The target was a DUF1232 domain-containing protein from a Myxococcales bacterium, and the sequence used may represent just one domain of it.

Target sequence: MALSQHASELFDSLCKDFEPVHLIHLKDEMRAQLDNFREAANEHEMLPIDLAQELHDKLNVLFRQMGTYSPEQQRLVVGAARYFVSEQDEYPDTETILGLDDDVSVFNHVVALLGRDDLRMHY

The site was a mostly helical surface, presented to a 125-residue nanobody (VHH). Residues are numbered sequentially along each chain, without an antibody numbering scheme.

Starting nanobody: QVQLVESGGGSVQAGGSLRLSCAASGRTSSLNLVAWFRQAPGKERENVAVIIREFNFTYYAESVKGRFTISRDNAKNTVYLQMNSLKPEDTAVYYCAATGPLSTEFKRAGVYDYWGQGTQVTVSS

The predicted pose of the binder on its target:
Amino acid sequence: MALSQHASELFDSLCKDFEPVHLIHLKDEMRAQLDNFREAANEHEMLPIDLAQELHDKLNVLFRQMGTYSPEQQRLVVGAARYFVSEQDEYPDTETILGLDDDVSVFNHVVALLGRDDLRMHY
Amino acid sequence: QVQLVESGGGSVQAGGSLRLSCAASGRTSSLNLVAWFRQAPGKERENVAVIIREFNFTYYAESVKGRFTISRDNAKNTVYLQMNSLKPEDTAVYYCAATGPLSTEFKRAGVYDYWGQGTQVTVSS
Repeated sequence: MALSQHASELFDSLCKDFEPVHLIHLKDEMRAQLDNFREAANEHEMLPIDLAQELHDKLNVLFRQMGTYSPEQQRLVVGAARYFVSEQDEYPDTETILGLDDDVSVFNHVVALLGRDDLRMHY
Repeated sequence: QVQLVESGGGSVQAGGSLRLSCAASGRTSSLNLVAWFRQAPGKERENVAVIIREFNFTYYAESVKGRFTISRDNAKNTVYLQMNSLKPEDTAVYYCAATGPLSTEFKRAGVYDYWGQGTQVTVSS
């Protein structure tokens, strides 16, 4: 699935240089975002909790290998993580999936660019 | 329950190279931060380099960036500091340090639970 223009523009804006402290913060923020999804799922039975868990876990796989990527690839991984933790929630009303389609599309875009199709997610 | 032992210090002329080793023993599998610090006479102990094991990522103090490389050999439970293009201002006692938890304060000596005895590096002009 191709990225929407909004997702692409937001993702590109998040692919910035970073300091090592940012990785530590992002790891904590990714856990917090997964917890937010779990809490929201108590109110919205259609939320794909398993998908959020998979995305969180696979972002952590990329984080554990951060030092093996080029600087450009590192910015892509950080961009995907920042996208996942973003407070910009543009999900539609209660009849559609809350906010994860773009997150998974961004993640799949990044793993394709990394040559890590083994991590590609299906949704 | 972790012991760290440094080796490889010595004297070298400016422009030379040394490689420091930090052998770890005990319960090392949970260590997420492993670092080198140094202390020159009359100065505070300062961070030189850090391995953040959780991310397989390294940090370098600006004064050594491009000249020093921190690395690890997991089979030997050993961390190295390769020091190239040494300058007289690199003269110091170098300490290996480690701790289990990740911390955003990874540059601060106070977050490290385990320390080696230190090894002297002297760089003559």

One side of the site ran from target Phe18, in a loop, through a helical stretch from Pro20 to Lys27, and the other from Phe63 to Thr68. The nanobody met it with CDR2 and CDR3. All structures and binding effects here were computed, and none was measured. Each round edited the best design so far, called the parent sequence.

## Round 1: Ala109Pro

The Ala109Pro variant's predicted engagement with the target remained about steady. Neither alanine nor proline at this CDR3 position made a lasting contact. Proline restricts the backbone, but the loop apparently tolerated that here. The parent sequence was kept.

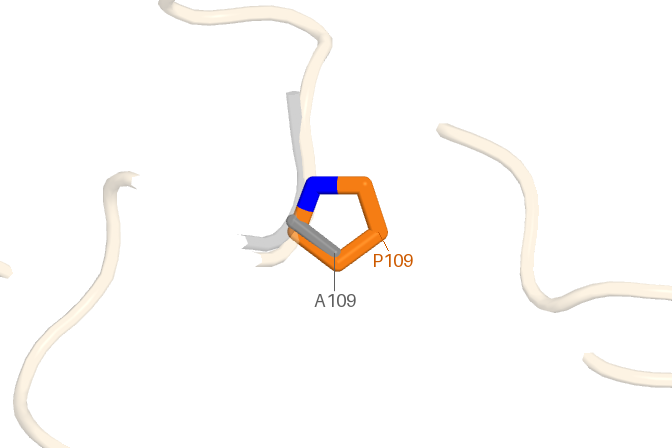
Ala109Pro, with no target residue near enough to draw; close-ups show old side chains in gray, new ones in orange and target residues in blue. Throughout, dashed lines are the polar contacts of just the one model drawn; the text follows the consensus of the predictions, so the two can differ.

## Round 2: Phe55Tyr and Thr104Ile

With Phe55Tyr and Thr104Ile, the modelled association deteriorated sharply. In the parent sequence, Phe55 of CDR2 lay against target Leu23, Ile24, Lys27 and Phe63, and formed a backbone-to-backbone hydrogen bond with Gly67. Thr104 of CDR3 touched target Val21 and Ile24. The variant could not be placed reliably on the target, and this round alone could not divide the blame. Both edits were dropped.

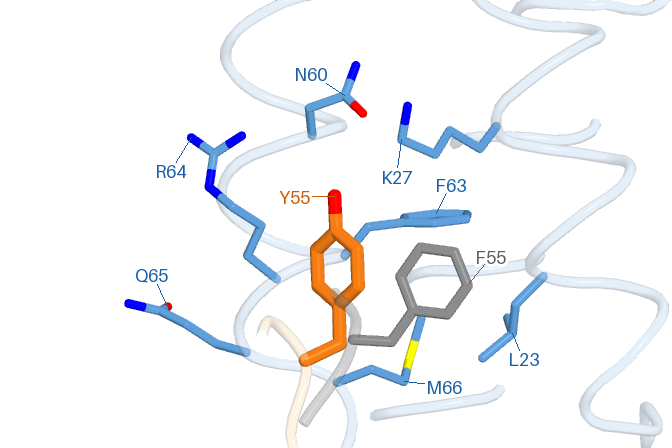
Phe55Tyr, laid onto the earlier design's pose, near target Leu23, Lys27, Phe63 and Met66.

## Round 3: Phe55Leu and Thr104Arg

Phe55Leu with Thr104Arg was expected to weaken the complex greatly. Again no dependable binding arrangement emerged. Leucine removed an aromatic ring from a largely nonpolar patch, while arginine brought length and charge beside target Val21 and Ile24. Either could have contributed, and neither was kept.

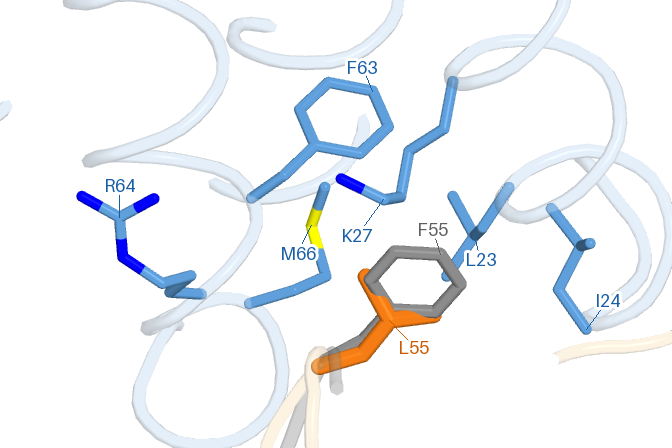
Phe55Leu among target Leu23, Ile24, Lys27 and Phe63.

## Round 4: Phe57Met

The Phe57Met variant's engagement likely stayed about the same. In CDR2, Phe57 had touched target Phe18, Pro20, Leu23 and Met66, whereas methionine reached only Phe18 and Met66. Binder Ile52 now met Pro20, and binder Asn56 lost its backbone hydrogen bond to target Gly67. These shifts may have offset one another, suggesting that a ring was optional here. The parent sequence stood.

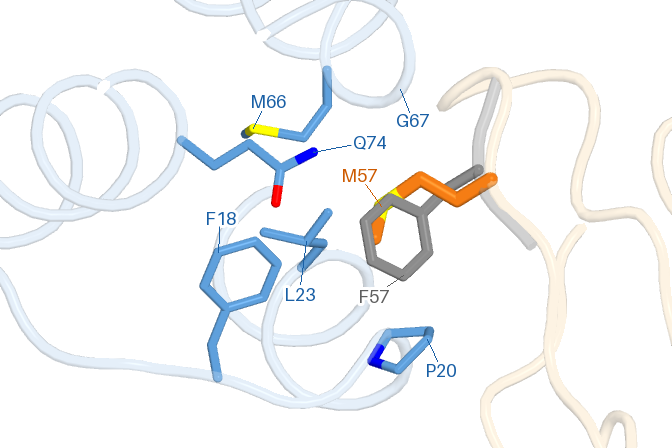
Phe57Met beside target Phe18, Pro20, Leu23 and Met66.

## Round 5: Tyr59Leu

With Tyr59Leu, the predicted association held. Leucine rested on target Pro20 just as the CDR2 tyrosine had, so a nonpolar surface seemed sufficient. The hydrogen bond between binder Asn56 and target Gly67 again disappeared without evident cost. The edit was not carried forward.

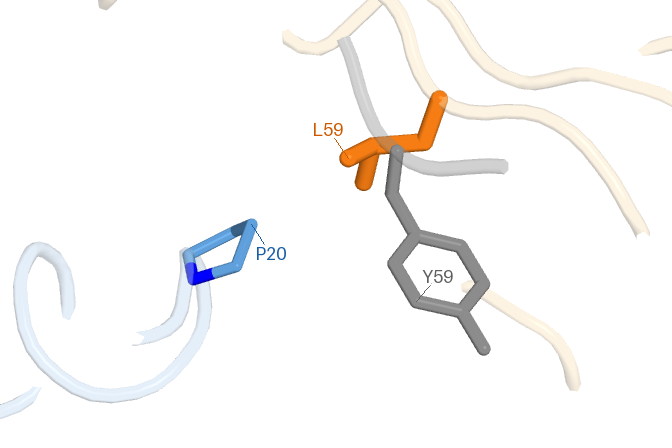
Tyr59Leu next to target Pro20.

## Round 6: Phe55Val

Phe55Val was expected to leave the complex much weaker. The variant had no trustworthy placement on the target. Valine is hydrophobic but short, and probably could not span the space that the ring had filled among target Leu23, Ile24, Lys27 and Phe63. The parent sequence kept its phenylalanine.

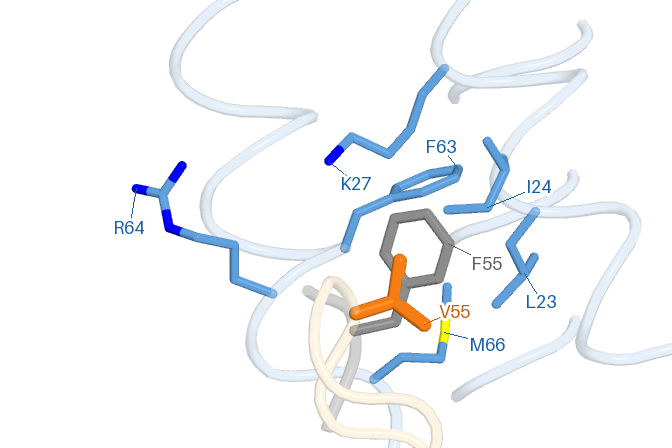
Phe55Val with target Leu23, Ile24, Lys27 and Phe63.

## Round 7: Phe55Tyr

The Phe55Tyr variant's computed engagement faded badly. Its position on the target was also unresolved, so this edit sufficed to produce a loss like that of round 2. Tyrosine adds only a hydroxyl, which may have been crowded or buried without a hydrogen-bond partner. Together with the valine result, this suggested a pocket selective for shape as well as nonpolar character. The edit was discarded.

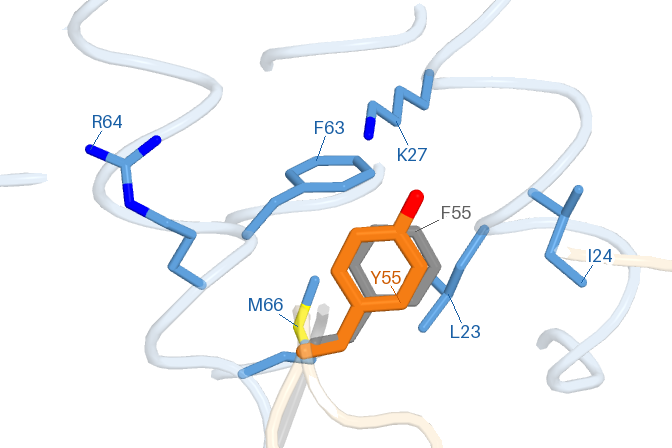
Phe55Tyr facing target Leu23, Ile24, Lys27 and Phe63.

## Round 8: Thr58Asn

With Thr58Asn, the modelled association improved. Neither residue at this CDR2 position touched the target consistently, so the contacts did not explain the gain. An effect on the loop's conformation was possible but unproven. This variant became the parent sequence.

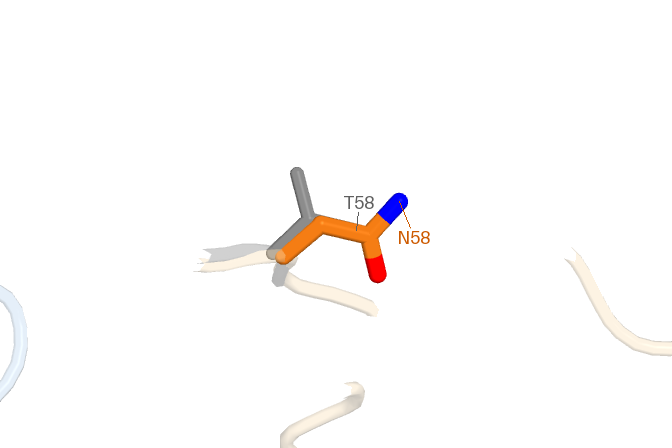
Thr58Asn, with no target residue close enough to show.

## Round 9: Asn56Met and Phe57Met

Asn56Met with Phe57Met was expected to strengthen the complex. Binder Met56 packed against target Thr68, in place of the backbone hydrogen bond from Asn56 to Gly67. Met57 kept target Phe18 and Met66 but gave up Pro20 and Leu23. Binder Ile52 took over from Tyr59 on Pro20, and binder Glu54 reached target Arg64.

Methionine's long, flexible side chain may have suited the edge of the site. Phe57Met alone had made little difference in round 4, but that was in an earlier parent sequence, and Asn56Met was never tried alone. The credit therefore belonged to the pair, and both edits were carried forward.

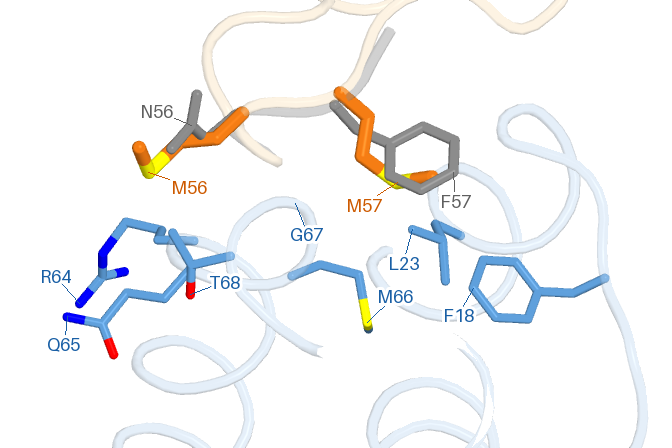
Asn56Met and Phe57Met near target Phe18, Met66, Gly67 and Thr68.

## Round 10: Ile52Thr and Phe55Leu

With Ile52Thr and Phe55Leu, the variant's predicted engagement fell steeply. No reliable complex was obtained. Threonine put a smaller, polar group where Ile52 had covered target Pro20, and leucine reduced the side chain facing Leu23 and Phe63. Thinning both hydrophobic contacts in CDR2 at once may have been too much. The parent sequence was unchanged.

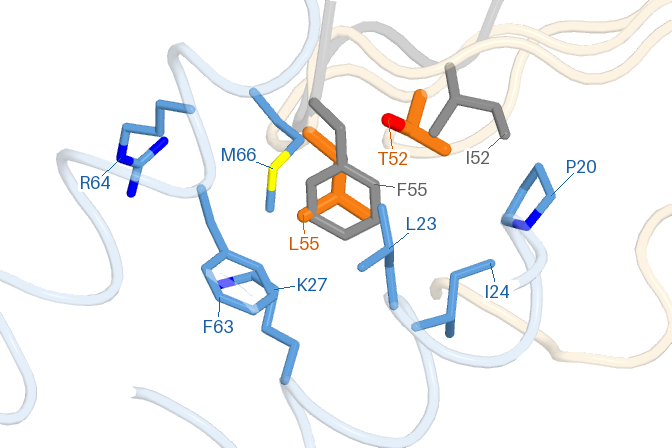
Ile52Thr and Phe55Leu with target Pro20, Leu23, Ile24 and Phe63.

## Round 11: Thr104Ala

With Thr104Ala, the association seemed to improve in the model. In the current parent sequence, Thr104 touched target Val21, Ile24 and His25, while alanine touched only Ile24. A shorter contact list did not mean a poorer fit: the methyl group may have relieved crowding, or avoided burying a hydroxyl against the helix. The edit joined the parent sequence.

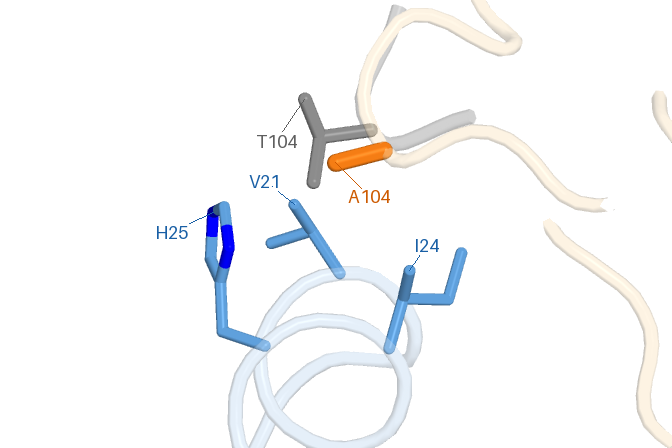
Thr104Ala beside target Val21, Ile24 and His25.

## Round 12: Ser103Thr and Phe106Ile

Ser103Thr with Phe106Ile was expected to weaken the complex severely. In CDR3, Ser103 had only grazed target Ile24, but Phe106 had covered Pro20, Val21 and Ile24. Neither replacement held a contact, and the nanobody shifted. Binder Leu33 moved onto Val21 and Ile24, and binder Val50 onto Pro20, while Met57 left target Met66 and Ala104 left Ile24. Loss of the broad ring was a plausible cause, though it was not isolated. Neither edit was retained.

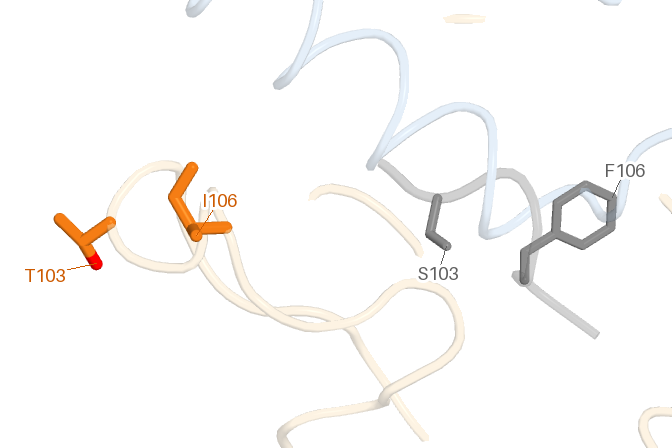
Ser103Thr and Phe106Ile, with the old binder laid onto the new pose and no target residue near enough to draw.

## Round 13: Lys107Thr

The Lys107Thr variant's computed engagement remained roughly level. This CDR3 position had no persistent target contact before or after, so its positive charge apparently mattered little. The parent sequence stayed as it was.

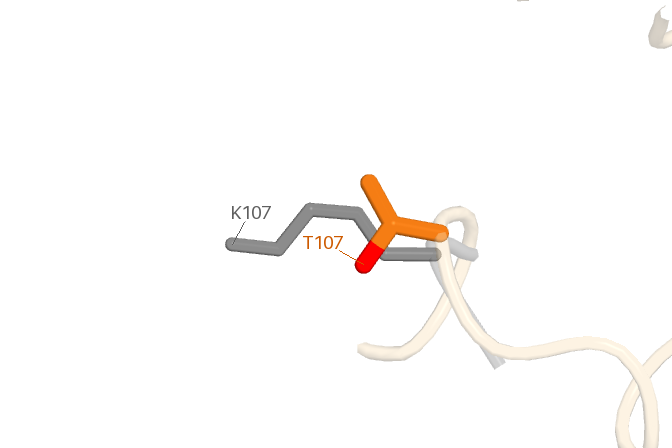
Lys107Thr, with no target residue within drawing range.

## Round 14: Leu102Phe and Phe106Gln

With Leu102Phe and Phe106Gln, the predicted association deteriorated markedly. Leu102 of CDR3 had lain against target Ile24 and Lys27, whereas phenylalanine merely brushed Asp28. Polar Gln106 kept none of the old ring's contacts. The nanobody shifted, bringing its Leu33 onto target Val21 and its Val50 and Tyr59 onto Pro20. Met57 and Ala104 lost the same partners as in round 12. Both rounds had removed Phe106, which pointed toward that ring without proving its role. The edits were dropped.

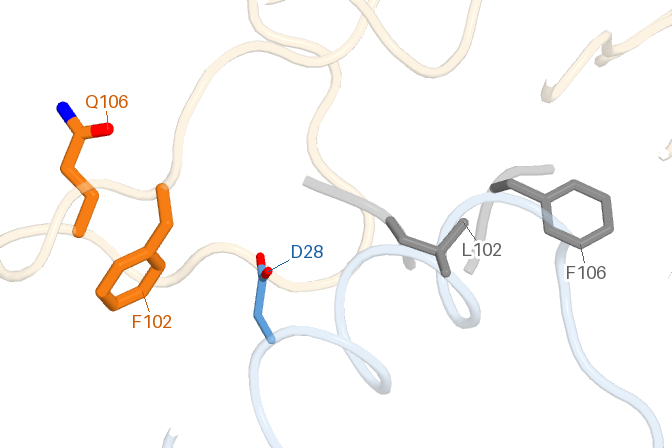
Leu102Phe and Phe106Gln, with the old binder laid onto the new pose and target Asp28 drawn.

## Round 15: Ala104Lys

Ala104Lys was expected to weaken the complex. Lysine still touched target Ile24 but gained no other partner. Its length and charge probably fitted poorly against this part of the helix, consistent with alanine's earlier advantage over threonine. Ala104 remained in the parent sequence.

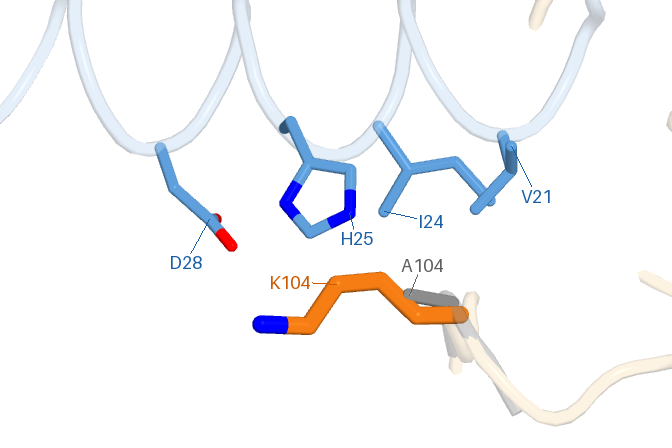
Ala104Lys near target Val21, Ile24, His25 and Asp28.

## Round 16: Glu54Leu

The Glu54Leu variant's modelled engagement faded. In CDR2, Glu54 had lain against target Lys27 and Arg64 and formed a salt bridge with Lys27. Leucine touched the same residues but could not pair with a positive charge, which probably explained the loss. The glutamate was kept.

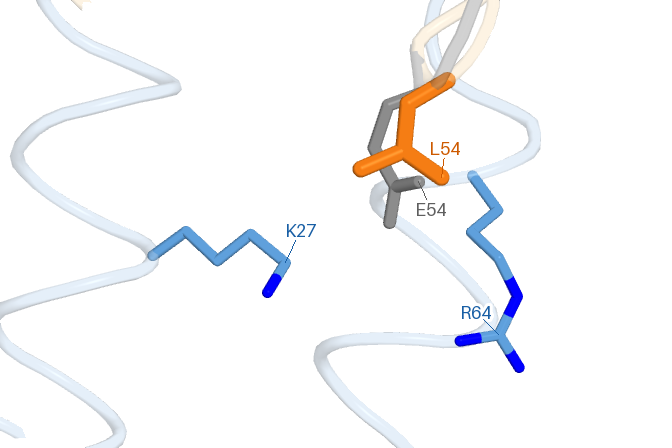
Glu54Leu with target Lys27 and Arg64.

## Round 17: Phe55Leu

With Phe55Leu, the predicted association deteriorated. Leucine kept target Leu23, Phe63 and the backbone hydrogen bond to Gly67, but lost Ile24 and Lys27. Binder Ile52 also left target Pro20. Leucine seemed to fill the pocket only partly. The loss was milder than in rounds 3 and 10, although those differed in both their accompanying edits and their parent sequences. The edit was not adopted.

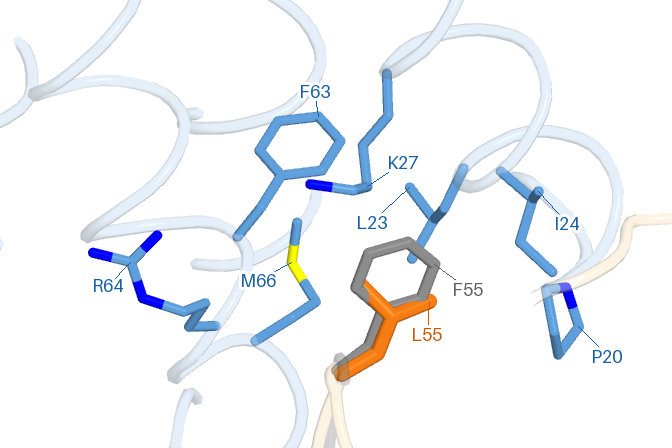
Phe55Leu surrounded by target Pro20, Leu23, Ile24, Lys27 and Phe63.

## The resulting design

The best design overall came from round 11 and carried Asn56Met, Phe57Met, Thr58Asn and Thr104Ala. It was predicted to bind far better than the starting nanobody, with a confidently modelled interface.

Final sequence: QVQLVESGGGSVQAGGSLRLSCAASGRTSSLNLVAWFRQAPGKERENVAVIIREFMMNYYAESVKGRFTISRDNAKNTVYLQMNSLKPEDTAVYYCAATGPLSAEFKRAGVYDYWGQGTQVTVSS

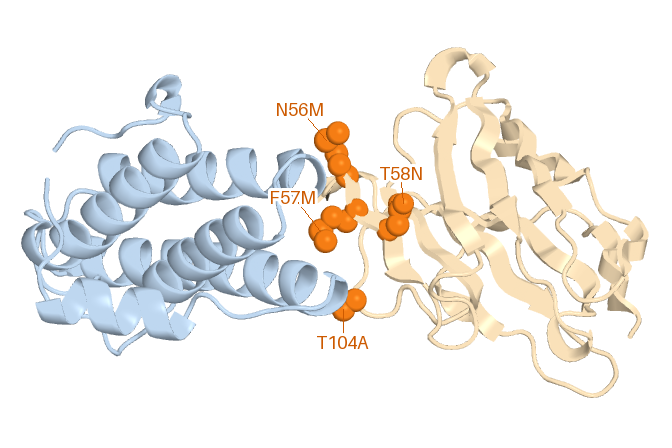
The whole final complex, with the target in pale blue, the binder in pale orange and side chains that differ from the start as orange spheres.

The predictions favored a hydrophobic center built on binder Phe55, set among target Leu23, Ile24, Lys27 and Phe63, with its backbone bonded to Gly67. In CDR3 they favored a small Ala104 against target Ile24. They also supported keeping Phe106 across target Pro20, Val21 and Ile24, Leu102 on Ile24 and Lys27, and Ile52 on Pro20, although those positions were edited only in pairs.

Around that center, the predictions favored an acidic side chain at binder position 54 for target Lys27, and flexible methionines at 56 and 57 for Thr68, Phe18 and Met66. Asn58 helped for no visible reason, while positions 59, 107 and 109 tolerated the edits tried. The changes to avoid, by the same predictions, were a smaller or hydroxylated side chain at 55, a long charged one at 104, loss of the charge at 54 and, less certainly, loss of the ring at 106.